Biochemist: Which surface of toluene-4-monooxygenase system protein D does this nanobody cover?

The target sequence is MKNPVGPILRMGDEVEQVIAAIEDDNPDKEIEVVDRGAYVRVQGEDRVVLTEETLRRYLGSEFEIRSLETMMSSFAGRAITTSGAIVWERISARKAAAAGKGVRA

The starting nanobody is EVQLVESGGRLVRTGGSLRLSCAASGSISGIDIMGWFRQAPGKEREVVALINIGGGRTWHADFVKGRFTISRDNAKNTVYLQMNSLKPEDTAVYYCAADDAVTLEQYWGQGTQVTVSS

A model of the two together, with the target as the first chain:
């Protein structure tokens, strides 16, 4: 995999459900799941999407995507959160230069 | 081939402070996470703190939150663990780890002993 992107999830009761949701939201991609004991690396090539809609199918209708932050210790690539999804994507050369001066949320 | 070298572990008193260092060398271009783990006698190794190499985002385990801070010197490929308000329960061997997202290899240092006396 040339440009792996995706979350690093702390091990917990919900990790398998989050992985399943990621796989459902990225049906055209091979999702690598690497268990490191204390955390799990979940990644795909270039761009991985995870929607609140899919998370709620696995974790319940009250689940909010911002709750994922308590499970996510880190991530590969760049993370962009909208009101209904989180996207991990590769860092472009232009954005990497900007991030070198400072990171904005 | 990645090599991690820890330093800074020693005996300190309860309430004291200590800074651990981990220098990374070798083929480090794929490393996206570094972190600190610890293993006390008779216990399983546990994650203490993680840092994202690109963006500098940090994560700390609840049992060290507010007391330990992970940081990185971008120029030296060195990760630090600042340990404040140390307790006897923090006594352990502390390991530096690095994780490569491209090769999926994980690397470990040899560990540095931290002992907190009452």
């Amino acid at each position: 995999m040339k440009n792996p992107v995706g979350p690093i999830l702390r091990m917990g009761d919900e990790v398998e459900q989050v992985i399943a949701a990621i796989e459902d939201d990225n049906p055209d991609k091979e999702i690598e799941v690497v268990d490191r004991g204390a955390y799990v690396r979940v990644q795909g090539e270039d761009r991985v999407v995870l929607t609140e809609e899919t998370l709620r199918r696995y974790l319940g209708s009250e689940f909010e995507i911002r709750s994922l932050e308590t499970m996510m210790s880190s991530f590969a690539g760049r993370a962009i959160t909208t009101s209904g999804a989180i996207v991990w994507e590769r860092i472009s050369a232009r954005k990497a230069a900007a991030a070198g001066k400072g990171v904005r949320a | 081939e990645v090599q991690l070298v820890e330093s800074g572990g020693r005996l300190v008193r309860t309430g004291g402070s200590l800074r651990l260092s981990c220098a990374a060398s070798g083929s480090i271009s794929g490393i996206d996470i570094m972190g600190w783990f610890r293993q006390a006698p008779g216990k399983e190794r546990e994650v203490v703190a993680l840092i994202n190499i690109g963006g500098g985002r940090t994560w700390h385990a609840d049992f060290v939150k507010g007391r330990f801070t992970i940081s990185r010197d971008n120029a030296k490929n060195t990760v630090y663990l600042q340990m404040n308000s140390l307790k006897p329960e923090d006594t352990a061997v502390y390991y530096c780890a690095a994780d490569d997202a491209v090769t999926l290899e994980q690397y470990w240092g040899q560990g540095t002993q931290v002992t907190v006396s009452s």

Structural biologist: Mostly strands and their adjoining loops, where the target displays the arginines R10, R36 and R41 among residues such as I8, V34, Y39 and S74. Every structure and every effect on binding here is computed, not measured. We compare each step with the baseline, the best design up to that point.

Biochemist: Start with G55S in the binder's CDR2, where the glycine has no consistent target contact. Does the variant retain less predicted affinity than the baseline?

Structural biologist: No, it is predicted to retain about the same, so the baseline stays. Serine finds no steady partner either. Binder I33 loses its contact with target S74, and binder Q106 its hydrogen bond to target Y39, at no evident cost.

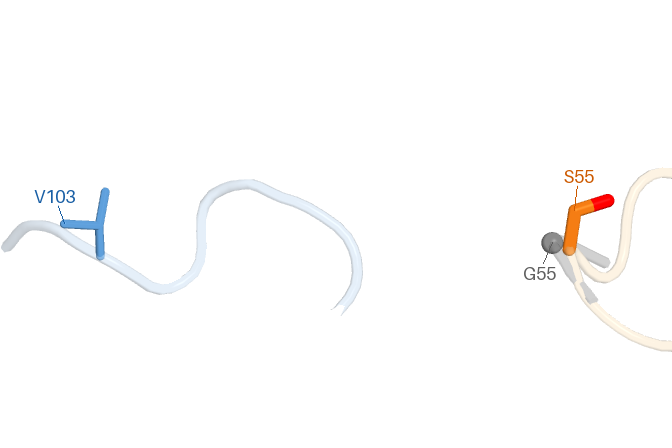
G55S near target V103, with the old residue gray, the new one orange and the target blue. The close-ups each come from a single predicted structure, whose polar contacts are dashed; the text counts only contacts that most of the models share.

Biochemist: Now R57I with Q106S. In CDR2, R57 forms a salt bridge with target E69 and lies against F75; in CDR3, Q106 rests on target R36 and hydrogen-bonds to Y39. Is this variant a poorer binder in the model?

Structural biologist: Yes, a poorer one is predicted, and it is dropped. It cannot be placed reliably on the target. Lost polar contacts may matter, but I cannot separate the two replacements.

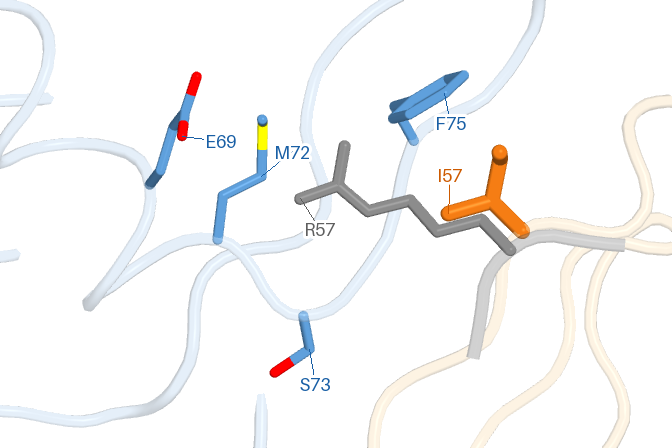
R57I with target E69, M72, S73 and F75.

Biochemist: D99G removes a CDR3 aspartate that pairs with target R36 and R41 and hydrogen-bonds to Y39. Comment on whether it favours or disfavours predicted binding.

Structural biologist: It strongly disfavours predicted binding, so D99 stays. No trustworthy complex emerges. Probably the target arginines need that negative charge, and glycine may also loosen the loop.

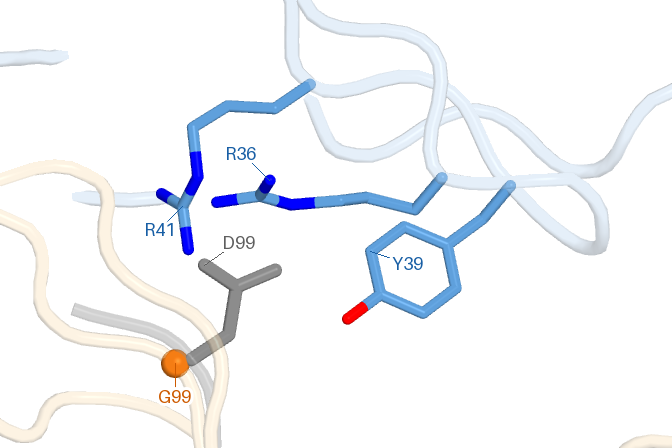
D99G laid onto the earlier design's pose, with target R36, Y39 and R41.

Biochemist: D32N with D99Q changes that same aspartate and one in CDR1, which pairs with target R41 and touches A76. Does this variant retain less computed affinity?

Structural biologist: Yes, far less is predicted, and neither is kept. Its placement is uncertain. Amides can hydrogen-bond but cannot form salt bridges, which again points to charge, though the share due to D32N is unknown.

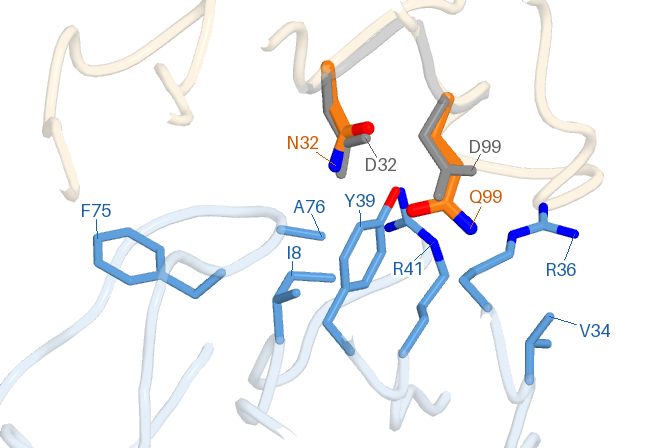
D32N and D99Q laid onto the earlier design's pose, with target R36, Y39, R41 and A76.

Biochemist: R57N on its own shortens the binder side chain that reaches target E69 and F75. Is it expected to be a poorer binder?

Structural biologist: No, a roughly equivalent one in the prediction, and the baseline stands. Asparagine only grazes target F75, which suggests that the salt bridge is dispensable.

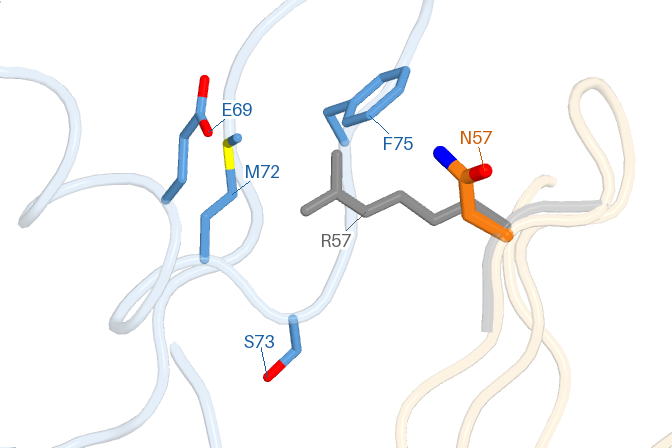
R57N with target E69, M72, S73 and F75.

Biochemist: G55D puts a charge at the CDR2 glycine that lacks a steady partner. Does that favour or disfavour modelled binding?

Structural biologist: It does neither in the model, so glycine remains. The aspartate brushes target F75, and binder R57 loses its bridge to target E69, another hint that this pairing contributes little.

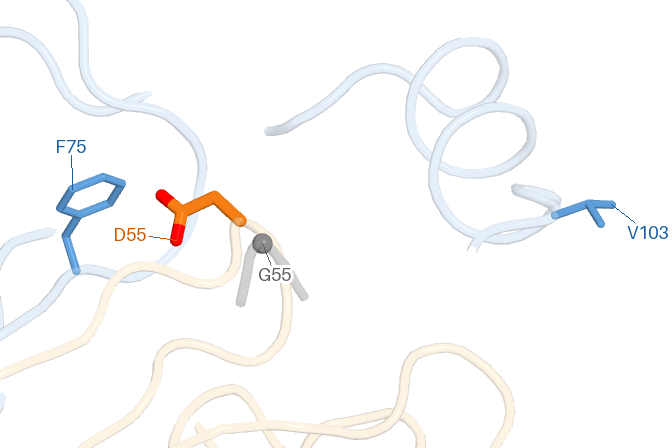
G55D with target F75 and V103.

Biochemist: D100W enlarges a CDR3 residue that only just reaches target R41. Does the variant retain less predicted affinity?

Structural biologist: No, about the same is predicted, and it is not adopted. Tryptophan merely skims target R36 and R41. Unlike its neighbour D99, this binder aspartate seems peripheral.

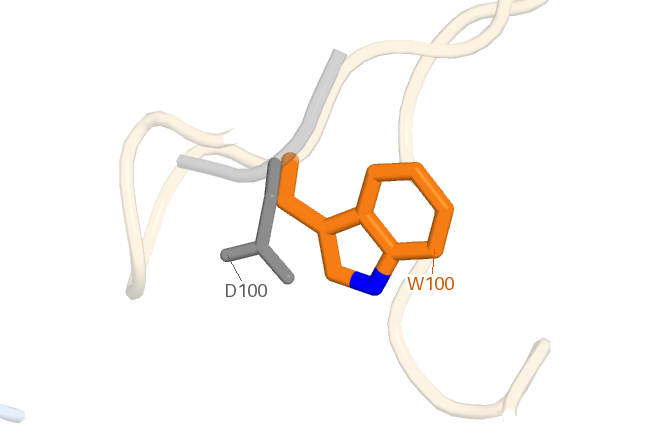
D100W, with no target residue close enough to be drawn.

Biochemist: Consider A101Q in CDR3. The alanine sits against target P4, and its backbone hydrogen-bonds to target Q43. Is the variant a poorer binder as modelled?

Structural biologist: Yes, it is predicted to be poorer, so alanine stays. There is no dependable structure to inspect, but a longer side chain may be hard to accommodate here.

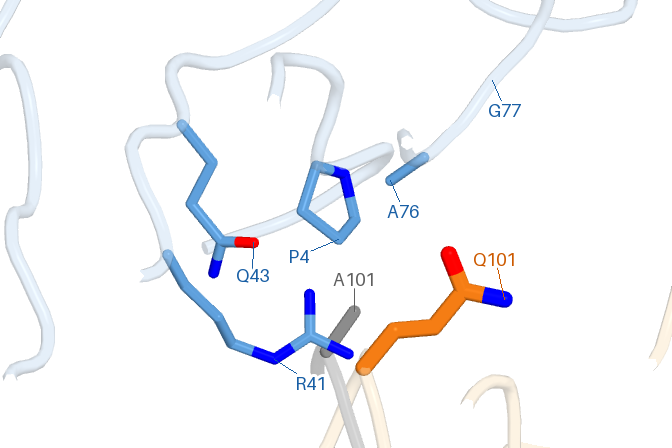
A101Q with target P4, R41, Q43 and A76.

Biochemist: L104D comes with E105D, both in CDR3. L104 leans on target V34 and makes a backbone hydrogen bond to target R36, which E105 hardly touches. Does the pair favour or disfavour predicted binding?

Structural biologist: It disfavours it and is discarded. The predicted arrangement is unreliable. I suspect the cost of putting a charge against hydrophobic target V34, although neither replacement is isolated.

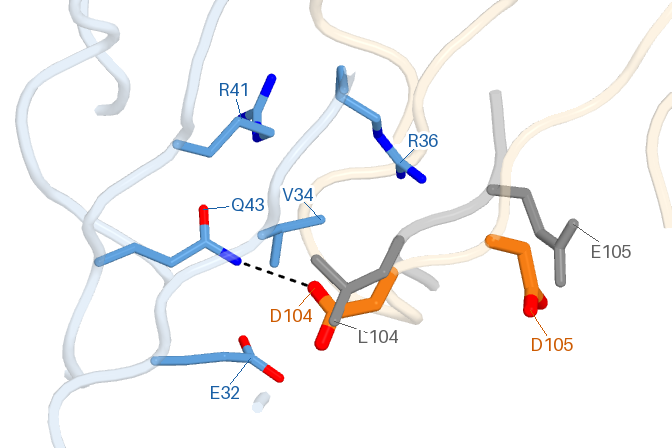
L104D and E105D with target E32, V34, R36 and R41.

Biochemist: E105Y changes only that binder glutamate, with its glancing contact to target R36. Is less affinity expected than for the baseline?

Structural biologist: No, about the same is expected, and the baseline holds. Tyrosine also just grazes target R36, so its ring apparently adds little. Binder A101 slips off target P4 without evident penalty.

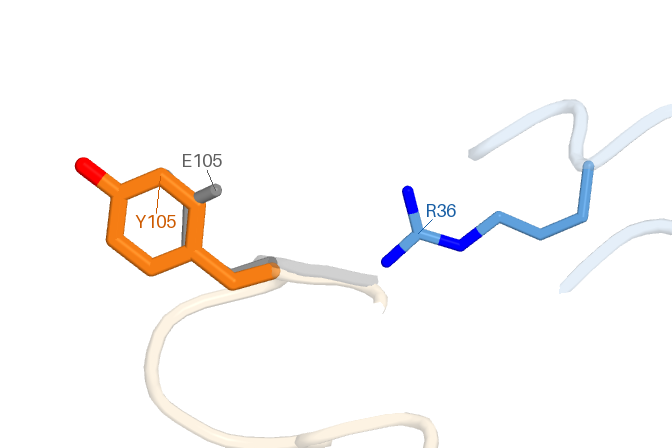
E105Y with target R36.

Biochemist: This step combines E105K and Q106Y. Binder E105 skims target R36, while Q106 rests on it and hydrogen-bonds to target Y39. Is the variant a poorer binder in the prediction?

Structural biologist: No, it is predicted to be a better binder, and both replacements enter the baseline. K105 scarcely meets target R36; Y106 lies against it, without the hydrogen bond to target Y39. Aromatic rings often sit well on arginine, but these contacts do not establish which replacement helps.

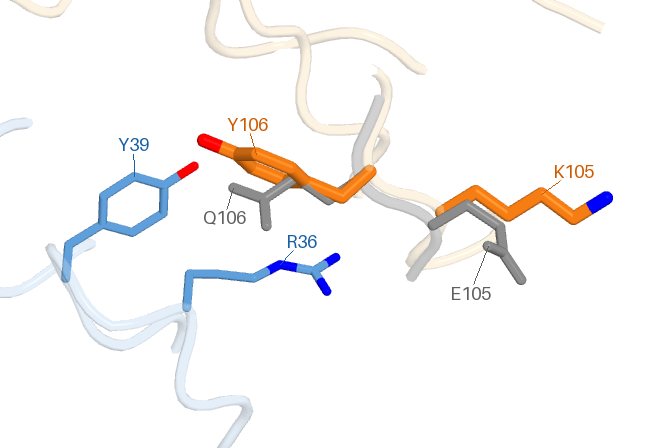
E105K and Q106Y with target R36 and Y39.

Biochemist: Next is I33L in CDR1. In this baseline the isoleucine contacts target I8, Y39 and S74. Comment on whether it favours or disfavours computed binding.

Structural biologist: It favours computed binding and is carried forward. Leucine keeps target I8 and Y39 and gives up S74. Moving the branch point one carbon outward may fit this hydrophobic patch better, though no new contact explains the gain.

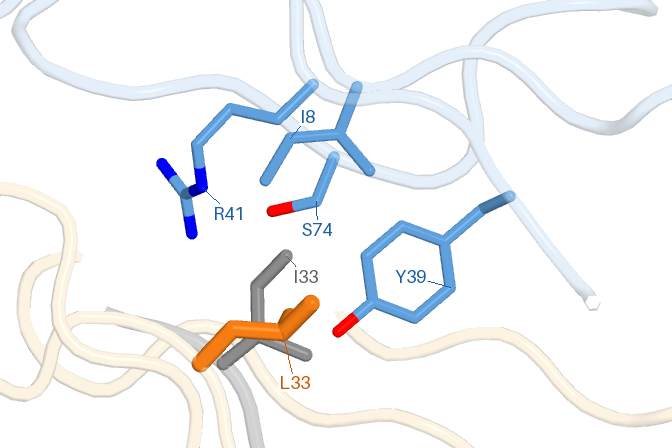
I33L with target I8, Y39, R41 and S74.

Biochemist: R57G removes the binder side chain that pairs with target E69 and covers F75. Does the variant retain less predicted affinity?

Structural biologist: Yes, less is predicted, so arginine stays. Glycine makes no consistent contact. Since asparagine is tolerated, albeit in an earlier baseline, the likelier cost is losing target F75 altogether or making CDR2 too flexible.

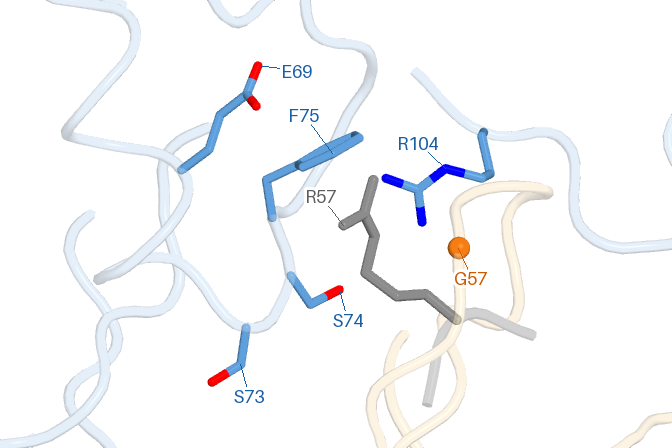
R57G with target E69, S73, S74 and F75.

Biochemist: D99E with A101M lengthens two CDR3 residues: the aspartate held by target R36, R41 and Y39, and the alanine at target P4 and Q43. Is this a poorer binder as computed?

Structural biologist: Yes, a far poorer one is predicted, and it is set aside. Yet E99 keeps the salt bridges and hydrogen bond while pressing against the arginines, and M101 keeps the alanine's contacts. The contacts therefore do not explain the loss. Crowding by either longer side chain is plausible.

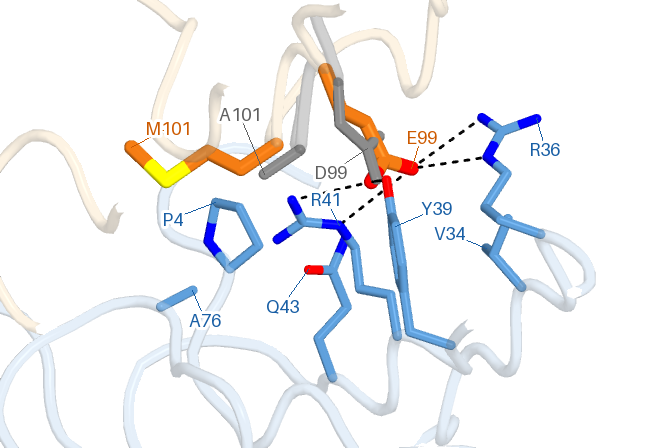
D99E and A101M with target P4, R36, Y39, R41 and Q43.

Biochemist: N52D alters a CDR2 asparagine that hydrogen-bonds to target S74 and the backbone of F75. Does it favour or disfavour modelled binding?

Structural biologist: It disfavours it in the model, so N52 remains. Aspartate holds target S74 but loses the backbone bond, perhaps because its side chain cannot donate a hydrogen. Binder R57, W59 and A101 also lose contacts with target E69, S73 and P4, respectively.

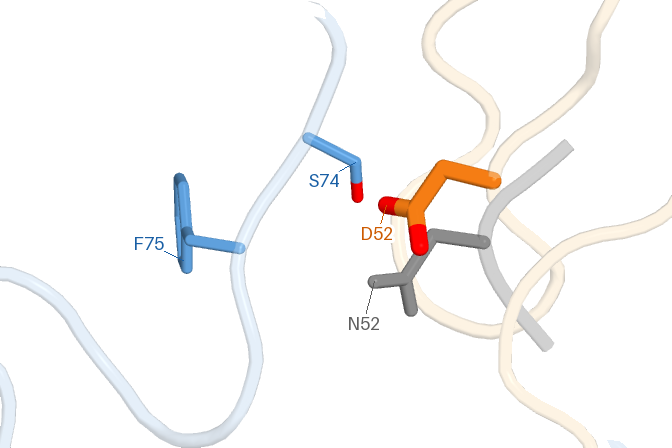
N52D with target S74 and F75.

Biochemist: Y106Q restores the binder's original glutamine. In the current baseline the tyrosine lies on target R36 and does hydrogen-bond to Y39. Does the variant retain less computed affinity?

Structural biologist: No, it is computed to retain about the same, and the baseline keeps Y106. Glutamine makes the same contacts. This suggests that E105K matters more in the earlier pair, although L33 is now present and the lysine's faint contact offers no explanation.

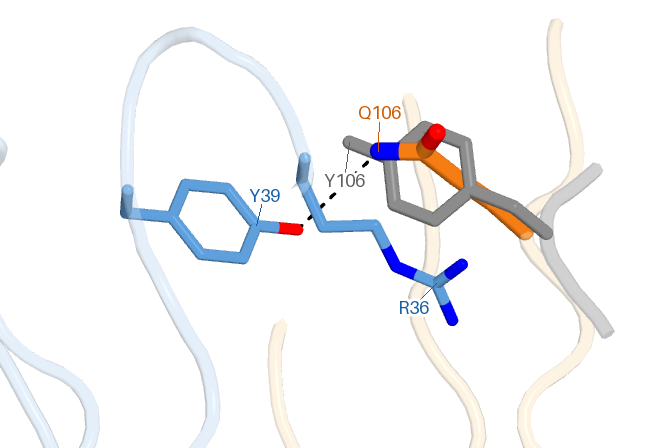
Y106Q with target R36 and Y39.

Biochemist: W59D replaces a CDR2 tryptophan lying against target R10 and S73. Is the variant predicted to be a poorer binder?

Structural biologist: No, a better one is predicted, and it becomes the baseline. D59 forms a salt bridge with target R10 and hydrogen-bonds to S73 while still nestling against it. Binder R57 gains a hydrogen bond to the backbone of target E69, and binder A101 leaves target P4. This polar patch seems to prefer a complementary charge to a large ring.

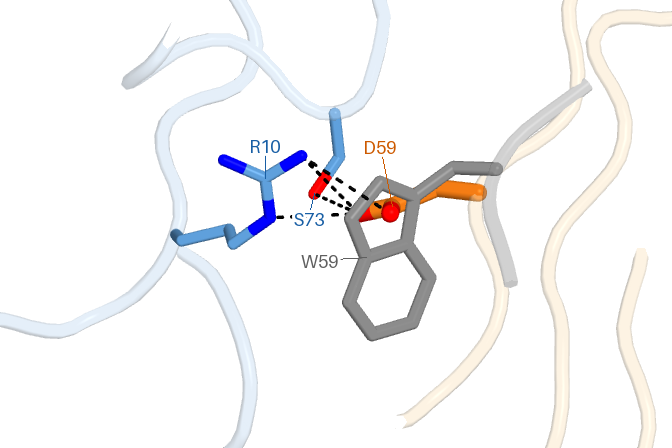
W59D with target R10 and S73.

Biochemist: N52Y puts a ring in place of the binder amide bonded to target S74 and the F75 backbone. Comment on whether it favours or disfavours predicted binding.

Structural biologist: It heavily disfavours predicted binding and is not kept. Tyrosine contacts target I8, S73 and S74 and hydrogen-bonds to S73, but the asparagine's bonds are gone. Binder L33 loses target I8, and binder R57 and D59 lose their hydrogen bonds to target E69 and S73. The ring probably displaces its neighbours.

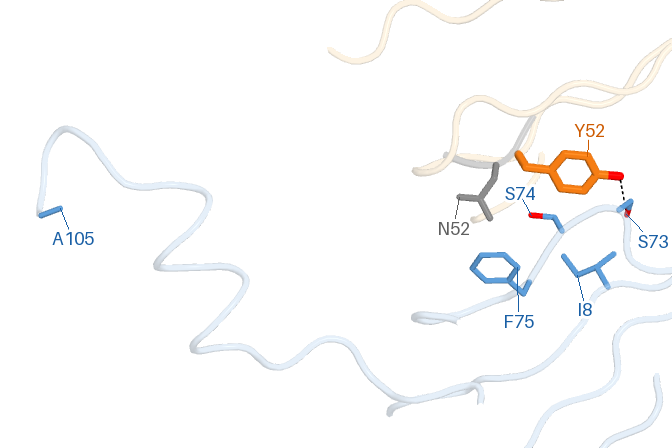
N52Y with target I8, S73, S74 and F75.

Biochemist: Which design is best overall?

Structural biologist: The one carrying I33L, W59D, E105K and Q106Y. It is predicted to bind far better than the starting nanobody, and its interface is modelled with confidence.

Its sequence is EVQLVESGGRLVRTGGSLRLSCAASGSISGIDLMGWFRQAPGKEREVVALINIGGGRTDHADFVKGRFTISRDNAKNTVYLQMNSLKPEDTAVYYCAADDAVTLKYYWGQGTQVTVSS

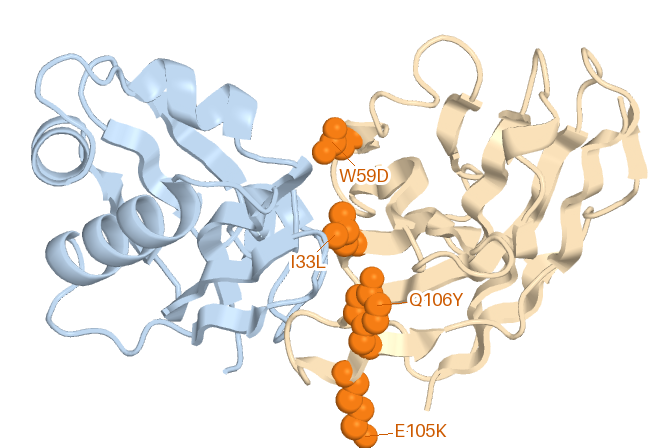
The whole final complex, with the target pale blue, the binder pale orange and the side chains that differ from the start as orange spheres.

Biochemist: What does this target want from a binder, then?

Structural biologist: The predictions favour short acidic side chains placed directly at the target's arginines: binder D99 at R36 and R41, and binder D59 at R10. Binder D32 also pairs with target R41, though it is never changed alone. They favour leucine at binder position 33, against target I8 and Y39, and asparagine at 52, bonding to target S74 and the F75 backbone. Binder A101 seems best left small and L104 hydrophobic, the latter judged only from a paired replacement.

Elsewhere on the binder there is more freedom. Position 57 accepts arginine or asparagine, 106 accepts tyrosine or glutamine, and 55 and 100 tolerate the replacements tried. Lysine at 105 may help, for reasons the contacts do not reveal.

The predictions argue against removing the charge at binder position 99, putting glycine at 57, or adding bulk at 52 or 101. Nor do they reward acid everywhere: aspartate fares worse at 52, as does the pair of aspartates at 104 and 105. They favour a carboxylate where it can meet a target arginine directly.